A nanobody against a RelE/ParE family toxin

The surface this nanobody covers is formed by two helices and the neighbouring strands of a type II toxin-antitoxin RelE/ParE family toxin from Pseudomonadota. It mixes hydrophobic side chains with charged and polar ones. All structures and binding effects described here come from computation, and none has been measured.

The target sequence: MTTAKVIFGPEVDAAMVRLIDFVSVDEIPDVVHFLEQVQTRLVKALATFPQSGAPFQGDVRMFAVSGYTFLYEYHAPTNEVHILSMIAPGQDWR

The starting nanobody: EVQLLESGGGLVQPGGSLRLSCAASGRTSIVKSMGWFRQAPGKGREFVATIYWSIGIAYYGDSVKGRFTISRDNSKNTAYLQMNSLRAEDTAVYYCAASNLLFQRRLREENVDYWGQGTQVTVSS

Predicted structure:
Amino acid sequence: MTTAKVIFGPEVDAAMVRLIDFVSVDEIPDVVHFLEQVQTRLVKALATFPQSGAPFQGDVRMFAVSGYTFLYEYHAPTNEVHILSMIAPGQDWR
Amino acid sequence: EVQLLESGGGLVQPGGSLRLSCAASGRTSIVKSMGWFRQAPGKGREFVATIYWSIGIAYYGDSVKGRFTISRDNSKNTAYLQMNSLRAEDTAVYYCAASNLLFQRRLREENVDYWGQGTQVTVSS
Repeated sequence: MTTAKVIFGPEVDAAMVRLIDFVSVDEIPDVVHFLEQVQTRLVKALATFPQSGAPFQGDVRMFAVSGYTFLYEYHAPTNEVHILSMIAPGQDWR
Repeated sequence: EVQLLESGGGLVQPGGSLRLSCAASGRTSIVKSMGWFRQAPGKGREFVATIYWSIGIAYYGDSVKGRFTISRDNSKNTAYLQMNSLRAEDTAVYYCAASNLLFQRRLREENVDYWGQGTQVTVSS
């Protein structure tokens, strides 16, 4: 009984960069702290229950945390959850 | 998996400078932040600094702020710790640390996924 490893893909990095670029320097610590809490909830849920997200398309699932939607796949042979994208509240995910 | 290789430790006089390096190899694309911890004899591990790999934001422990600078070279998958104005209390084994987690204002020890072997820094007159 092992928890899955949660891995963030490069489009999630890009989404994070965009979010940080649009906040003032004084706001960055609070924004990072909030996203840290979102990440903690996401990782705890999906590491323990990697198939708990709703089916989206094909093998891709979606999981919502605090208004953020994460698209991911679970790779059973490696026991890895690959977070493919992060969609902020009200963001167009095209 | 990810391996971390540290270098740059040594003996230095008070007020001197050293630069530590930590090179990551293997599956480096999953590493989201890198940082440094240090441990003096008989003490617990202390957070020194962290840098987010993608956005370049850095955070420092209170005891080193203003004296130490963490930086990165993405093309070499390497983090650097520039240590200036060194004091006797900076004497410790310095451990490079890396995390797969995207956000941590301070790299917490329980969230470190990969550790380096440690490199000794000794500040002595």

Residues are numbered sequentially along each chain, without an antibody numbering scheme. Each round is compared with the working design, the best found up to that point.

Round 1 changes Lys32 to Arg in the binder's CDR1. The lysine hydrogen-bonds to the backbone of target Phe8, forms a salt bridge with Asp13, and packs against both. The variant is predicted to bind worse and is dropped. Arginine keeps the polar bonds but loses the packing, which suggests that shape matters here as well as charge.

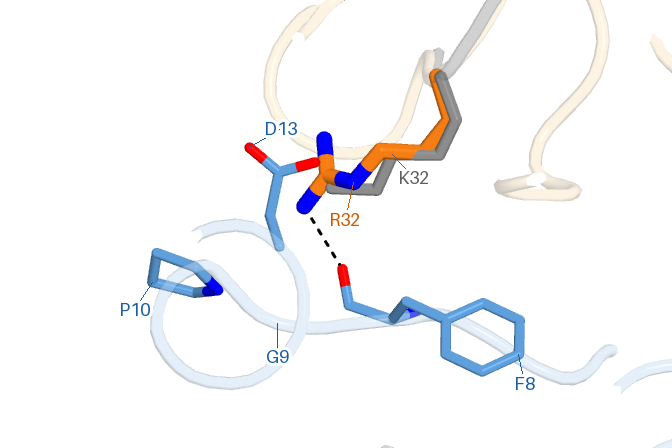
Lys32 to Arg near target Phe8 and Asp13, with the old side chain gray, the new one orange and target residues blue. Here and below, any dashes link polar atoms that lie close in one sampled model; the text follows the consensus of the predictions, so the two can differ.

Round 2 changes Asn100 to Trp in CDR3, where the asparagine only grazes target Lys5, Val6 and Phe8. This ranks lower, so Asn100 stays. Tryptophan packs on Lys5, and the salt bridge to target Glu36 passes from binder Arg108 to Arg105. The indole may be too bulky to sit beside the strand without disturbing the loop.

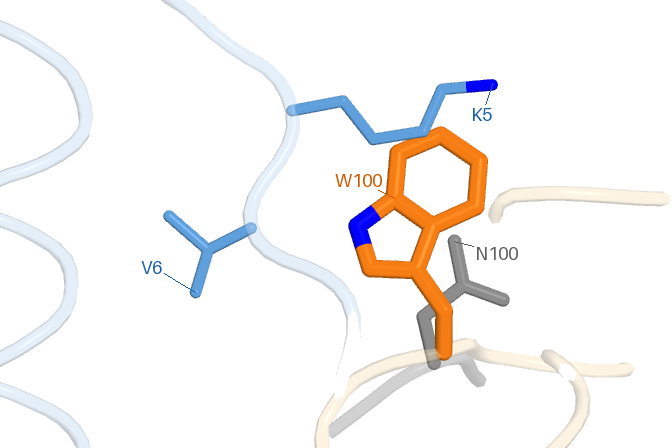
Asn100 to Trp beside target Lys5 and Val6.

Round 3 changes the same loosely engaged Asn100 to Thr. The change is predicted to be beneficial and enters the working design. Threonine both packs on target Lys5 and hydrogen-bonds to it. Binder Asp113 replaces Glu1 as that lysine's salt-bridge partner, and Arg105 gains a bridge to target Glu36. A compact side chain that still reaches Lys5 seems to suit this spot.

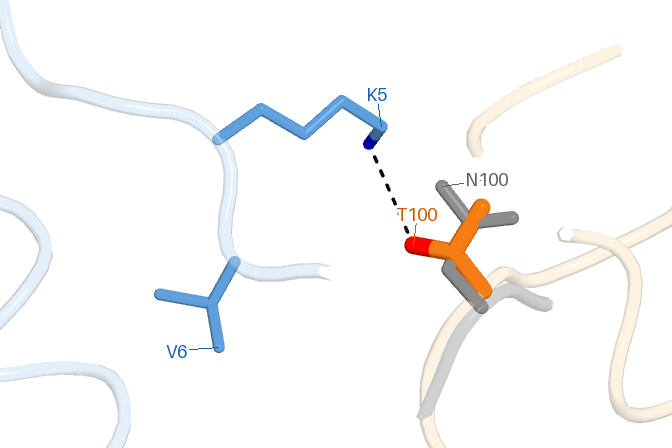
Asn100 to Thr beside target Lys5 and Val6.

Round 4 changes Leu101 to Val, at a CDR3 position that packs on target Gln39. The result is expected to be a far weaker binder, and the leucine is kept. Valine, one carbon shorter, scarcely reaches Gln39, so the lost packing is the likely cost.

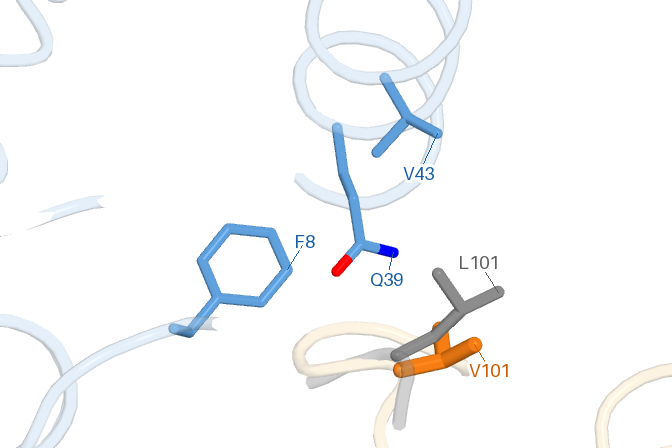
Leu101 to Val near target Phe8, Gln39 and Val43.

Round 5 changes Thr100 to Ala, at the residue that packs and hydrogen-bonds with target Lys5. Alanine is predicted to bind worse and is set aside. Its methyl group merely brushes Lys5 and Phe8, and is probably too small to replace either interaction.

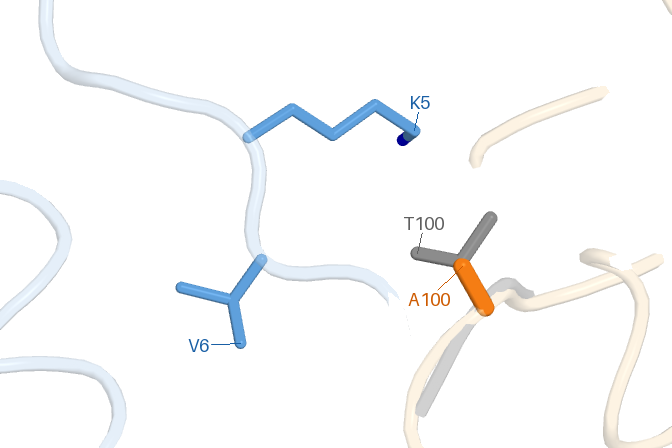
Thr100 to Ala beside target Lys5 and Val6.

Round 6 changes Thr100 to Leu, again at the contact with target Lys5. The effect is predicted to be neutral, and threonine remains. Leucine packs on Lys5 without a hydrogen bond, and the salt bridge from binder Asp113 is lost. Packing by a medium-sized side chain can apparently make up for those polar contacts.

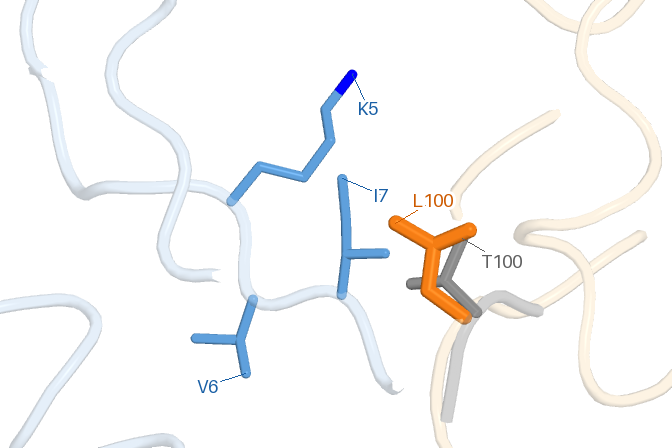
Thr100 to Leu beside target Lys5, Val6 and Ile7.

Round 7 combines Leu101 to Tyr, Phe103 to Trp and Arg108 to Asn in CDR3. On the target, Leu101 packs on Gln39, Phe103 packs on Met16, Leu35 and Glu36, and Arg108 forms a salt bridge with Glu36. The combination ranks lower and is discarded. Tyrosine additionally reaches Val43, and tryptophan trades Glu36 for Gln39 and Met86, while asparagine makes no lasting contact. Crowding or the missing salt bridge could be responsible, but the changes cannot be judged separately.

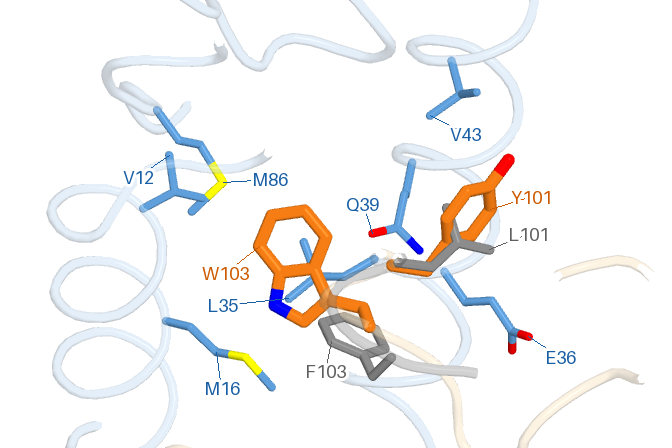
Leu101 to Tyr and Phe103 to Trp among target Met16, Leu35, Gln39, Val43 and Met86.

Round 8 changes Leu102 to Phe in CDR3. The leucine packs on target Phe8 and Val12, and its backbone hydrogen-bonds to Gln39. This variant is expected to be a stronger binder and becomes the working design. The ring keeps those contacts and extends to Asp13 and Met16. Fuller coverage of this largely hydrophobic patch probably outweighs the hydrogen bonds lost from binder Thr100 to Lys5 and from Arg105 to His33.

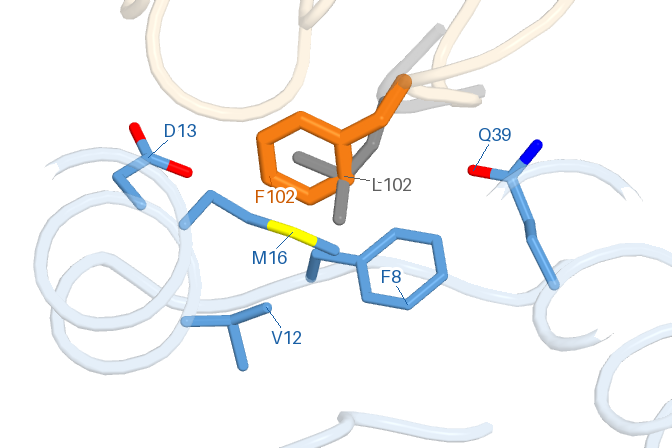
Leu102 to Phe among target Phe8, Val12, Asp13, Met16 and Gln39.

Round 9 changes Phe102 to Lys, replacing the ring that lies on target Phe8, Val12, Asp13 and Met16. Predicted binding is far worse, so phenylalanine stays. Lysine keeps the backbone bond to Gln39 and forms a salt bridge with Asp13, but the packing at this position disappears and binder Ser54 loses hold of Asp13. An ion pair appears to be poor compensation for uncovering a hydrophobic patch.

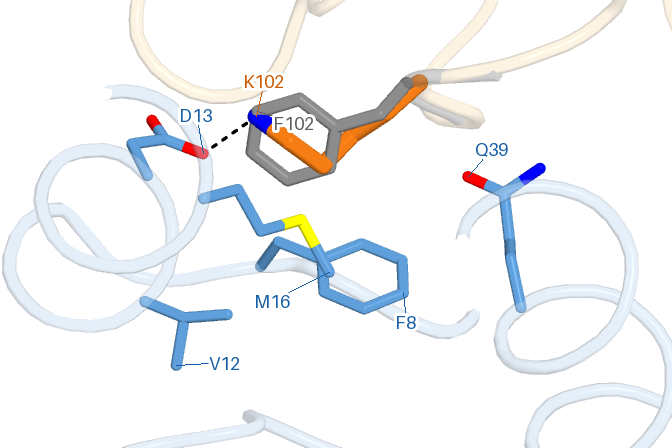
Phe102 to Lys among target Phe8, Val12, Asp13, Met16 and Gln39.

Round 10 combines Leu101 to Tyr, Phe102 to Lys and Tyr114 to Glu, all in CDR3. The first two positions pack on target Gln39 and the patch around Phe8, respectively, while Tyr114 lies only lightly against Lys5. The variant ranks far lower and is dropped. Its placement on the target is too uncertain for contacts to be read. Lys102, already deleterious in the prediction on its own, is a plausible contributor.

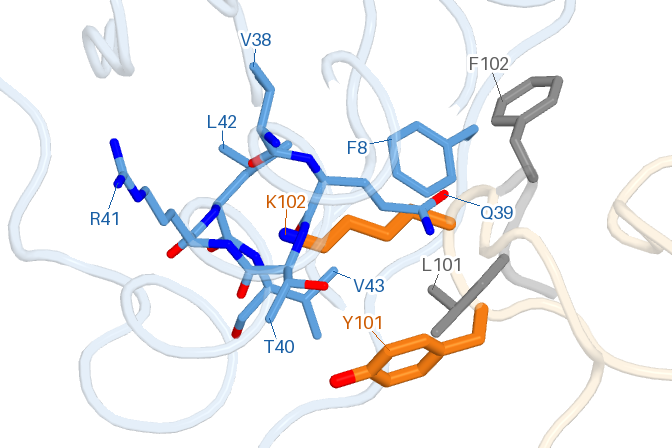
Leu101 to Tyr and Phe102 to Lys, laid onto the earlier design's pose near target Phe8, Gln39 and Val43.

Round 11 changes Arg105 to Ser in CDR3. The arginine packs on target His33, and its backbone hydrogen-bonds to Glu36. The two designs rank about equally, and Arg105 is retained. Serine keeps the backbone bond and adds another hydrogen bond to Glu36, which may offset leaving His33.

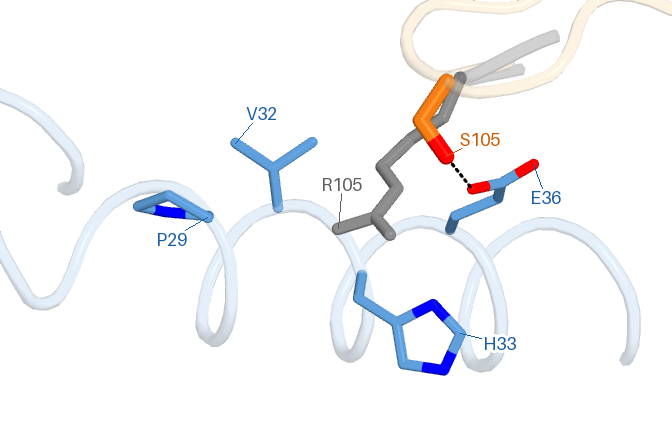
Arg105 to Ser near target Val32, His33 and Glu36.

Round 12 changes Tyr52 to Ile in CDR2, where the tyrosine makes only glancing contact with target Val32. Isoleucine is predicted to bind better and is carried forward. It has no stable contact with the target; elsewhere, binder Arg105 regains its hydrogen bond to His33 and Ser54 loses one to Asp13. These contacts do not readily explain the gain.

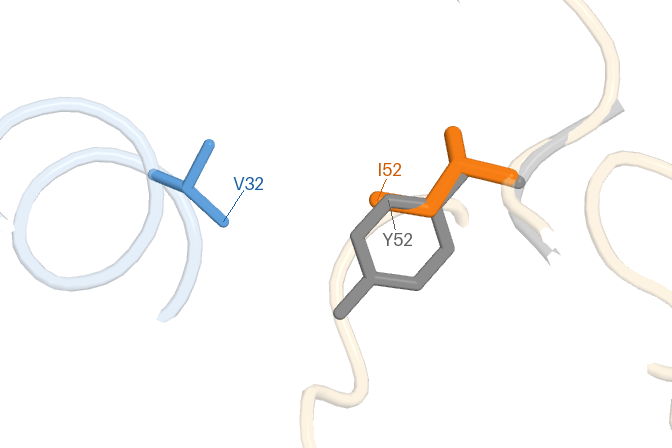
Tyr52 to Ile near target Val32.

Round 13 changes Arg105 to Ser in this new setting, where the arginine packs on target Val32 and His33 and hydrogen-bonds to the latter. Once more the change is predicted to be neutral, and arginine stays. Serine bonds to Glu36 as before, and binder Phe103 gains packing on Gln39. The position seems able to use either polar partner on the helix.

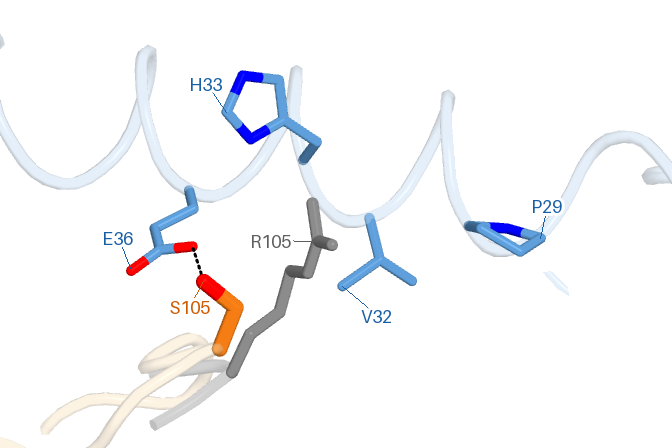
Arg105 to Ser near target Pro29, Val32, His33 and Glu36.

Round 14 combines Ile57 to Ser and Tyr59 to Gly in CDR2 with Phe103 to Ile in CDR3. Ile57 skims target Ile28 and Val32, Tyr59 skims Val32, and Phe103 packs on Met16, Val32, Leu35 and Glu36, with a backbone bond to Gln39. The variant ranks higher, and all three changes join the working design. The new residues touch the target lightly or not at all, but binder Phe102 now packs on Gln39 and Gln104 on Val32. Removing bulk may let CDR3 settle differently, though no single change can be credited.

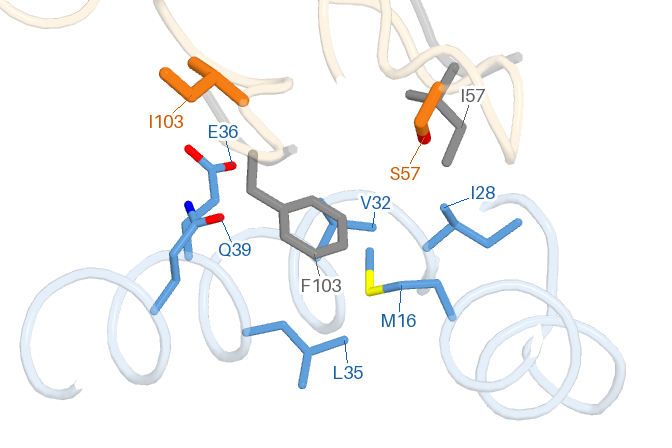
Phe103 to Ile and Ile57 to Ser near target Met16, Ile28, Val32, Leu35 and Glu36.

Round 15 combines Ser54 to Lys, Ile55 to Val and Ser57 to Thr in CDR2. Ser54 packs on target Asp13, Ile55 lies on Met16, Val17 and Ile20, and Ser57 is at the fringe of Ile28 and Val32. The result is expected to be a weaker binder and is not kept. Lysine packs on Asp13 without forming a salt bridge, threonine remains peripheral, and valine falls short of its hydrophobic partners. That lost reach is a likely cause, although it is not tested alone.

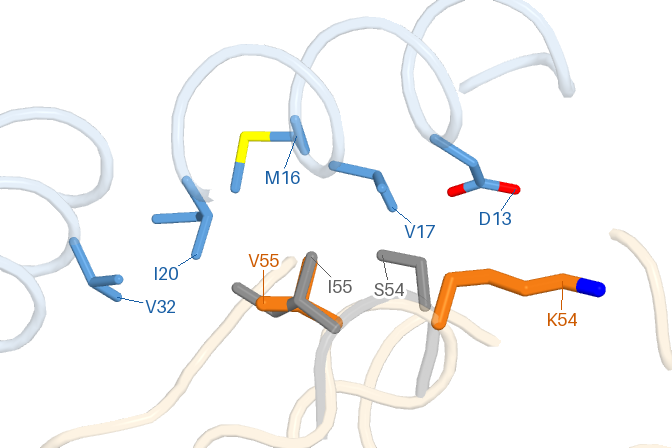
Ser54 to Lys and Ile55 to Val near target Asp13, Met16, Val17 and Ile20.

Round 16 changes Phe102 back to Leu, with the ring now packing on target Phe8, Val12, Asp13, Met16 and Gln39. The change is predicted to be strongly deleterious, and phenylalanine is kept. Leucine loses the packing on Asp13 and Gln39. Binder Ile103 gains contact with Met16, Leu35 and Glu36, while Gln104 leaves Val32. The loop may depend more on this ring now that its aromatic neighbour is gone.

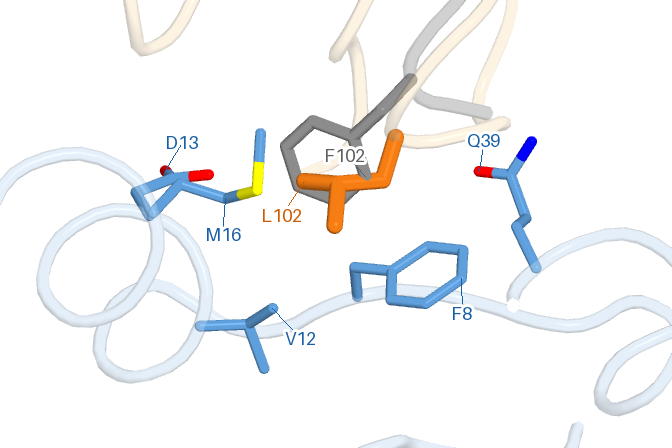
Phe102 to Leu among target Phe8, Val12, Asp13, Met16 and Gln39.

Round 17 changes Ile52 to Asp, at a position only just in reach of target Val32. The variant is predicted to bind worse, so isoleucine remains. Aspartate finds no steady partner. Binder Ile103 gains packing, but Thr100 loses its packing on target Lys5, Phe102 on Gln39 and Gln104 on Val32. With both tyrosine and aspartate ranking below it, isoleucine may act indirectly, as a compact nonpolar support for the loops.

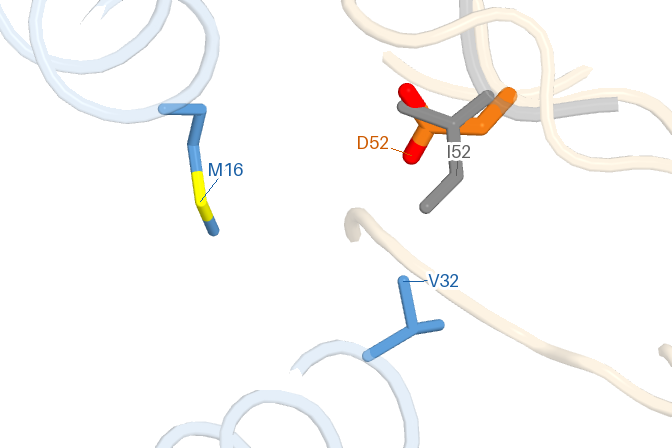
Ile52 to Asp near target Met16 and Val32.

The best design overall is the one from round 14, carrying Tyr52 to Ile, Ile57 to Ser, Tyr59 to Gly, Asn100 to Thr, Leu102 to Phe and Phe103 to Ile. It is predicted to bind far better than the starting nanobody, and its interface is modelled with confidence.

Its sequence: EVQLLESGGGLVQPGGSLRLSCAASGRTSIVKSMGWFRQAPGKGREFVATIIWSIGSAGYGDSVKGRFTISRDNSKNTAYLQMNSLRAEDTAVYYCAASTLFIQRRLREENVDYWGQGTQVTVSS

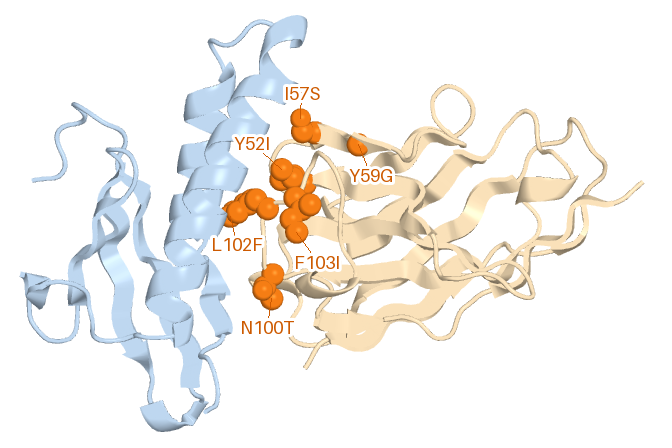
The whole final complex, with the target pale blue, the binder pale orange and the side chains that differ from the start as orange spheres.

Against this target, the predictions favor an interface built on well-fitted packing. Binder position 102 does best with phenylalanine, covering target Phe8, Val12, Asp13, Met16 and Gln39. Position 101 favors leucine, long enough to reach Gln39, and position 100 a medium-sized residue such as threonine or leucine against Lys5. Lysine is preferred to arginine at 32, beside target Phe8 and Asp13. Isoleucine is favored at 52 and, less certainly, at 55, where it covers target Met16, Val17 and Ile20. Smaller residues at 57, 59 and 103 are favored as a set, and 105 accepts arginine or serine. Salt bridges from binder Arg27 to target Glu80 and from Asp113 to Lys5 complete the modelled interface. The predictions argue against lysine or a return to leucine at 102, a shorter side chain at 101, alanine or tryptophan at 100, and aspartate at 52.